# Shaping a minibinder for a KTSC domain-containing protein

Our target is a KTSC domain-containing protein from Actinokineospora.

Target sequence: MHRTQPDSAVIASIAFDAMTDTLEVEFHTGRVHRYLDVPKHVYWRFASAADSGSFFDEEVKDRFEEQRVR

Starting binder: GLTVKDVVRRWKRASKEFKTHYALAQKELKAAKKAVKKEGTKASKADLKRVQKLPRVMREGHAENEQQLRALAAEVARENGESPAGALALMNQ

Computed backbone of the complex, before any changes:
């Protein structure tokens, strides 16, 4: 699983498992959400985004099946 | 269960996705460089800095995924009584 710590007030880290196309987003609140069937190119762009919070809101949130981990 | 052919198919699909989106990223990079040349604003320079990272992020991520897929192909071959080297040969090129 590839993990990145963006410079974001909202998002503490993002991780992606390219073998299962599963994206994991950790928030500074300690909450962790898992997103299923996320295309690799969405992750690559998320990992390189200048504003990860805005990218999440626009390209990830409510666009993929979600599982709250904690 | 999972076969070597299944893993090779996944590798081909992942490689096609990488190739398609890497080409798009290079077009975006070219456009971002042009915008800085024409405008030279803080906004255009910040966008270039963001887009400059994308091709490397993609290459590193795809290389890691290829290593994972190769390891899986070798393991699946072993589990199925097949040659790991033969399975890996299907994923060279």
């Amino acid at each position: 699983m590839h993990r990145t710590q963006p410079d974001s007030a909202v998002i503490a880290s993002i991780a992606f498992d390219a073998m299962t196309d599963t994206l994991e987003v950790e928030f500074h609140t300690g909450r962790v959400h898992r997103y299923l069937d996320v295309p690799k190119h969405v992750y690559w762009r998320f990992a390189s985004a200048a504003d990860s919070g805005s990218f999440f809101d626009e390209e990830v949130k409510d666009r993929f099946e979600e599982q709250r981990v904690r | 269960g999972l076969t070597v052919k299944d893993v090779v198919r996944r590798w081909k699909r992942a490689s096609k996705e990488f190739k398609t989106h890497y080409a798009l990223a290079q077009k975006e990079l070219k456009a971002a460089k042009k915008a800085v040349k024409k405008e030279g604003t803080k906004a255009s320079k910040a966008d270039l800095k963001r887009v400059q990272k994308l091709p490397r992020v993609m290459r590193e991520g795809h290389a890691e995924n290829e290593q994972q897929l190769r390891a899986l192909a070798a393991e699946v071959a072993r589990e199925n009584g097949e040659s790991p080297a033969g399975a890996l040969a299907l994923m060279n090129q």

Every structure and binding outcome here is computed from modelled interfaces, not measured.

## 1. V57I and G61V

We begin on binder helix 2, where V57 rests against the target's W44 and G61 only grazes it. The predicted effect of V57I with G61V on binding is favorable, so this becomes our working design.

I57 now reaches target H2, W44 and A47, and V61 meets H2, Y43 and W44. The binder's E60 gains a hydrogen bond, while its E17 loses those to the target backbone. The added carbon probably fills space around the aromatic rings, though we cannot credit either swap alone.

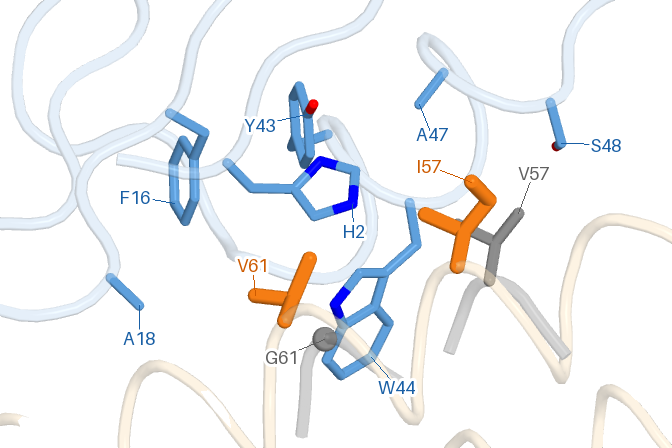
V57I and G61V near target H2, Y43, W44 and A47, with old side chains gray, new ones orange and target residues blue. Each close-up shows one of several predicted models, with close polar atoms joined by dashes; the text goes by what most predictions agree on, which may be fewer bonds.

## 2. A14W and E28D

On binder helix 1, neither A14 nor E28 steadily touches the target. With A14W and E28D in place, predicted binding is far worse, and we keep neither.

W14 lies against target K40, D28 makes no lasting contact, and binder I57 loses target H2. The bulky tryptophan may disturb the fit, but the shortened acid could also contribute.

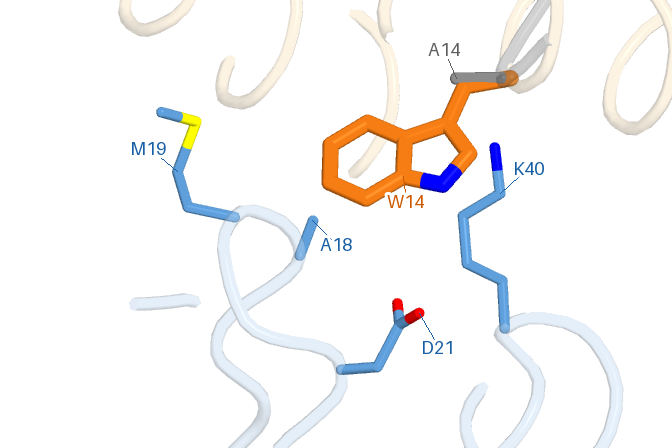
A14W near target A18, M19, D21 and K40.

## 3. K53F and L69I

Back on helix 2, binder K53 leans on target S48, and L69 on target M19. According to the prediction, the variant with K53F and L69I binds worse than the working design, which stands.

I69 still meets M19, but F53 hardly reaches S48, and binder R10 loses its hydrogen bond to the M19 backbone. Perhaps a rigid ring suits the small, polar serine less than flexible lysine does.

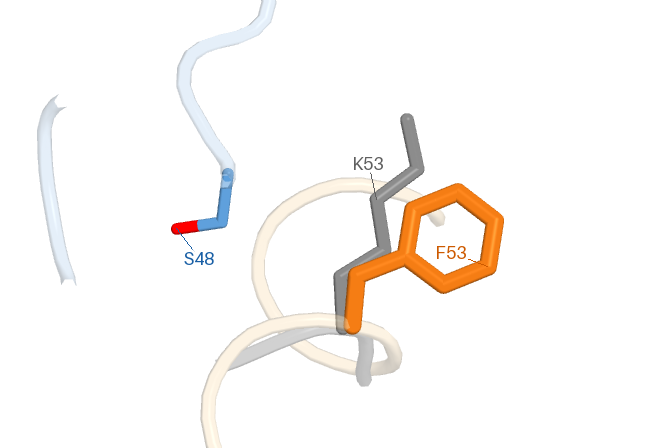
K53F beside target S48.

## 4. M58G

M58, on binder helix 2, presses against target W44. If we swap it for glycine, the binder is expected to bind more strongly, so M58G joins the working design.

G58 scarcely touches W44, but binder F18 now settles against that ring. The binder's H21 also hydrogen-bonds to target H41, and its L54 reaches target S48. Removing the methionine may let its neighbors seat more closely.

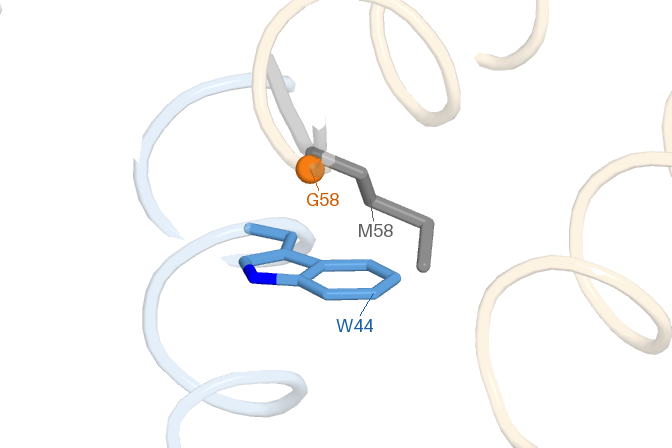
M58G beside target W44.

## 5. R50H and L69I

On helix 2, binder R50 touches A49 in a target loop, while L69 touches target M19. R50H with L69I has little predicted effect on binding, and we leave both behind.

H50 hydrogen-bonds to the target's S48 backbone and meets its A50, but binder L54 loses S48, possibly an even trade. I69 retains M19. Its tolerance here hints that K53F was the trouble in variant 3.

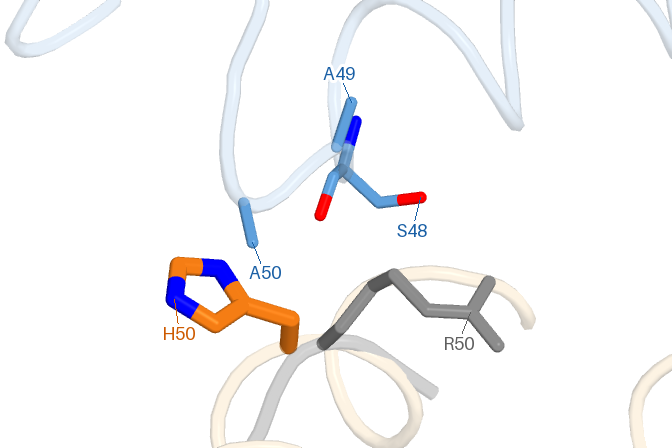
R50H near target S48, A49 and A50.

## 6. F18Y and L69F

Binder F18, on helix 1, sits against target W44, and L69 against target M19. With F18Y and L69F in place, modelled binding is about the same, so the working design stays.

Both new rings keep those partners. Binder Q68 gains a hydrogen bond to target D17 while binder R10 loses its own, and these changes may cancel.

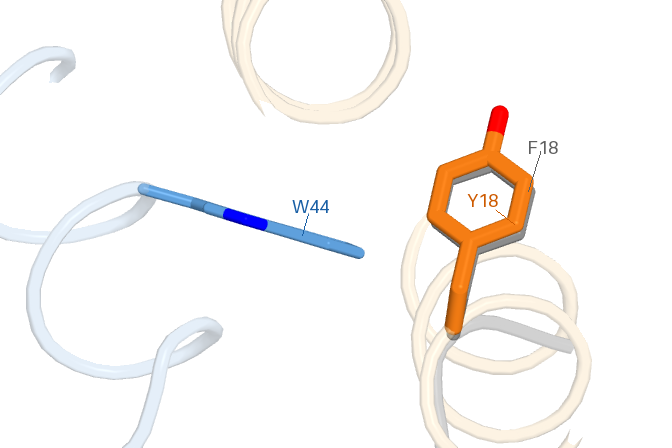
F18Y, from the paired swaps, beside target W44.

## 7. F18Y

Now take F18Y alone, changing only that binder ring against target W44. By prediction, this variant binds much like the working design, and we retain phenylalanine.

Y18 still lies on W44, suggesting that the ring does the work and the hydroxyl adds little.

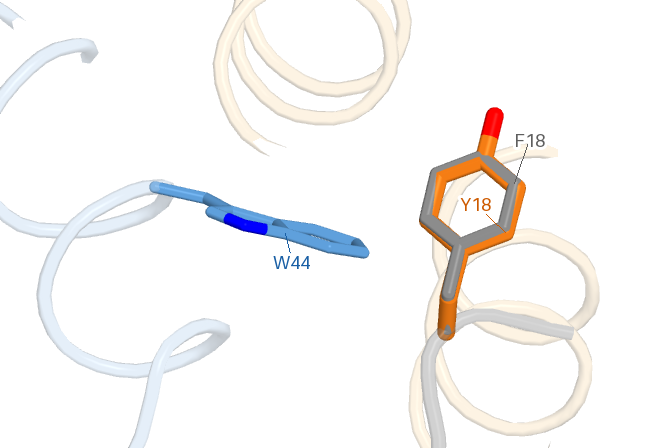
F18Y alone beside target W44.

## 8. L69Q

What about a polar residue where binder L69 meets target M19? If we make L69Q, we can expect roughly equal binding, so leucine stays.

Q69 still contacts M19, and binder L72 joins it. This loop methionine seems undemanding about its partner.

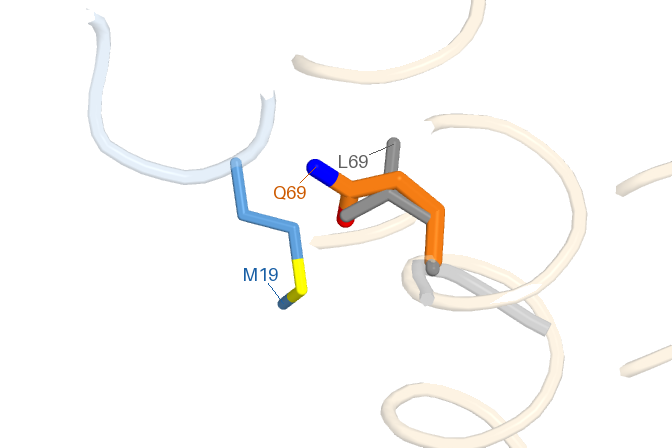
L69Q beside target M19.

## 9. S15E and E66R

Binder S15, on helix 1, and E66, on helix 2, have no consistent target partners. The computed effect of S15E with E66R is essentially nil, and neither is kept.

The new side chains also stay out of contact, probably explaining why their charges matter so little.

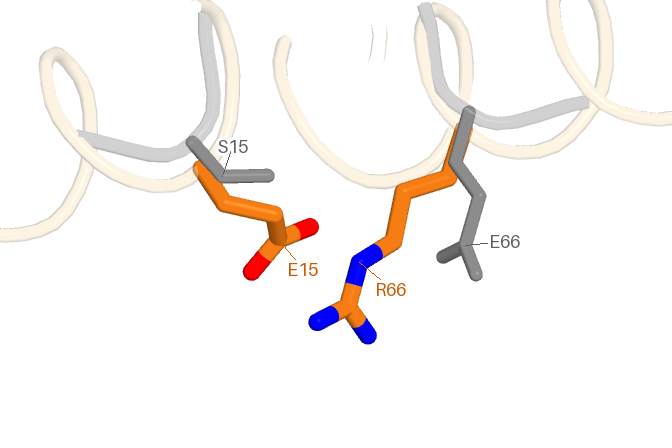
S15E and E66R, with no target residue near enough to draw.

## 10. L54K and E64Q

On helix 2, binder L54 nestles against target W44, R45 and S48, while E64 touches target H2 and hydrogen-bonds to its backbone. With L54K and E64Q, the binder is predicted to bind worse, so we drop both.

Q64 preserves the H2 contacts, whereas K54 keeps W44 and R45 but loses S48. The likelier culprit is lysine, which brings positive charge beside an arginine, though the pairing prevents certainty.

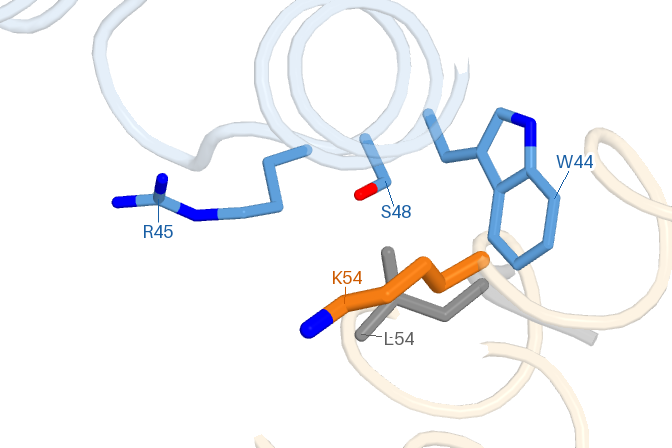
L54K near target W44, R45 and S48.

## 11. Y22F

Y22, on binder helix 1, merely brushes target W44. According to the prediction, the Y22F variant binds about as well as the working design, and tyrosine remains.

F22 is equally peripheral, so the hydroxyl appears dispensable.

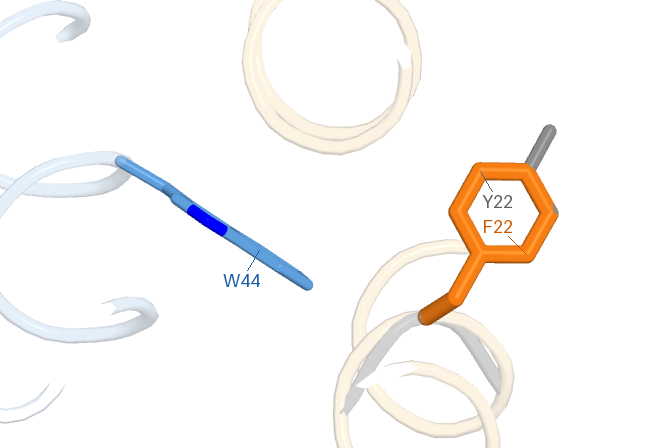
Y22F near target W44.

## 12. V61I

Binder V61 sits among the target's H2, F16, Y43 and W44. If we enlarge it to isoleucine, expected binding hardly changes, and we keep valine.

I61 holds those partners and adds target K40, but binder H21 loses its hydrogen bond to target H41. The site apparently accepts another carbon without rewarding it.

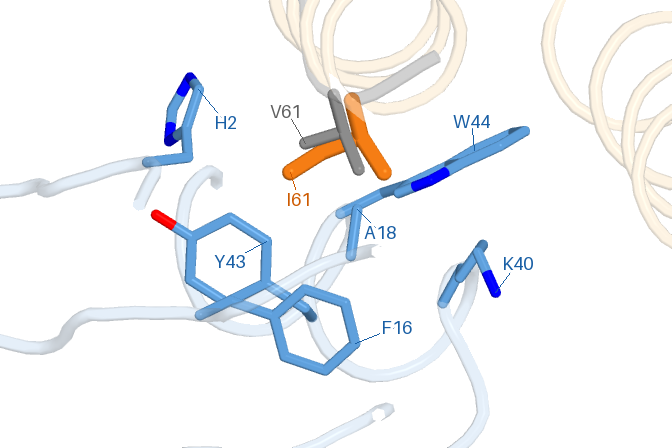
V61I among target H2, F16, K40, Y43 and W44.

## 13. F18L and L54G

Binder F18 and L54 meet target W44 from different helices, and L54 also touches target R45 and S48. The predicted effect of F18L with L54G is strongly unfavorable, so both are discarded.

L18 loses steady contact, and G54 only skims W44 and S48. Although binder A25 now reaches W44, shrinking both side chains probably leaves that tryptophan poorly covered. We cannot say which costs more.

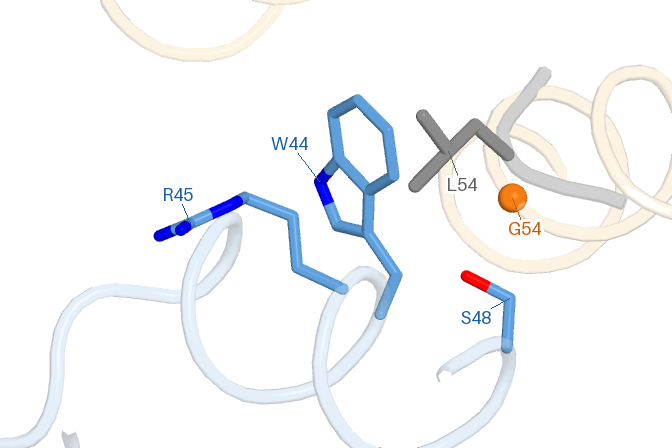
L54G near target W44, R45 and S48.

## 14. I57V

Binder I57 contacts target W44, A47 and S48, and I57V restores the starting residue. With valine back, computed binding is about the same, and we retain isoleucine.

V57 meets target Y43, W44 and A47, so either branched side chain seems adequate. This points toward G61V as the source of our first gain, although M58G has since changed the surroundings.

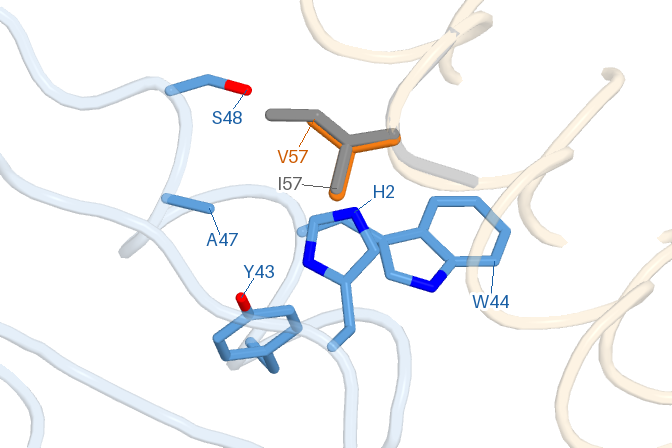
I57V near target Y43, W44, A47 and S48.

## 15. V61Y

Return to binder V61, surrounded by target H2, F16, Y43 and W44, and swap in tyrosine. By prediction, V61Y binds far worse than the working design, so valine stays.

No reliable bound arrangement emerges, leaving no contacts to interpret. Since isoleucine fits, tyrosine may simply be too large.

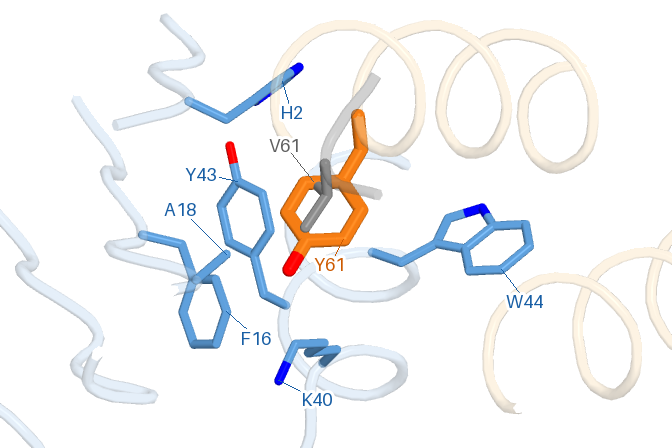
V61Y with target H2, F16, Y43 and W44.

## 16. E64L

Binder E64 lies against target H2 and hydrogen-bonds to its backbone. If we make E64L, binding is expected to be about as strong, and we keep glutamate.

L64 gives up H2 for target M1, while binder L72 reaches target M19. Nonpolar contact may offset the lost hydrogen bond.

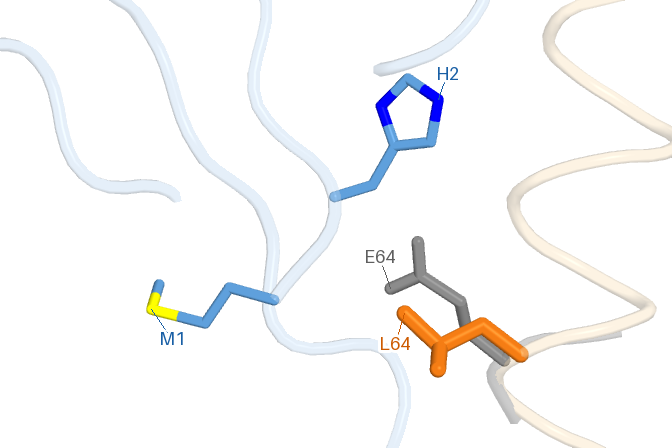
E64L near target M1 and H2.

## What this target wants

Our best design carries V57I, M58G and G61V. It is predicted to bind far better than the start, with a confidently modelled interface.

Final binder: GLTVKDVVRRWKRASKEFKTHYALAQKELKAAKKAVKKEGTKASKADLKRVQKLPRIGREVHAENEQQLRALAAEVARENGESPAGALALMNQ

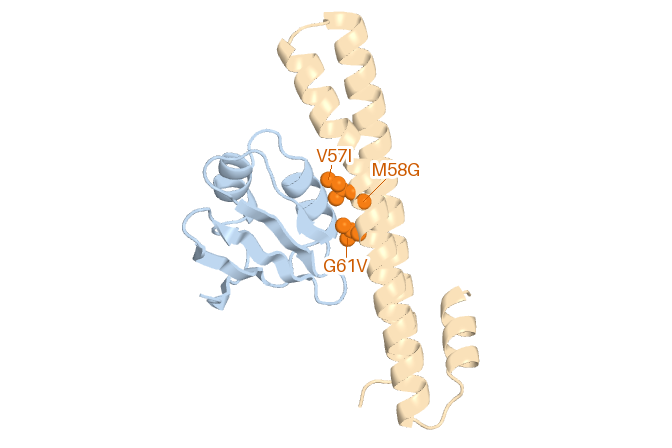
The final complex, with the target pale blue, the binder pale orange and side chains changed from the start as orange spheres.

The predictions favor a close, largely nonpolar fit around target W44. On the binder, that means an aromatic ring at 18, leucine at 54, valine or isoleucine at 57 and 61, and glycine rather than methionine at 58.

Around that center, binder R10 hydrogen-bonds to the target's M19 backbone, H21 to target H41, and E60 and E64 to target H2. This rim looks more forgiving: binder position 64 accepts leucine, and 69 accepts glutamine.

Above all, the predictions argue against tyrosine at binder position 61 and against shrinking 18 and 54 together. Less certainly, because each comes paired with another swap, they disfavor tryptophan at 14, phenylalanine at 53 and lysine at 54.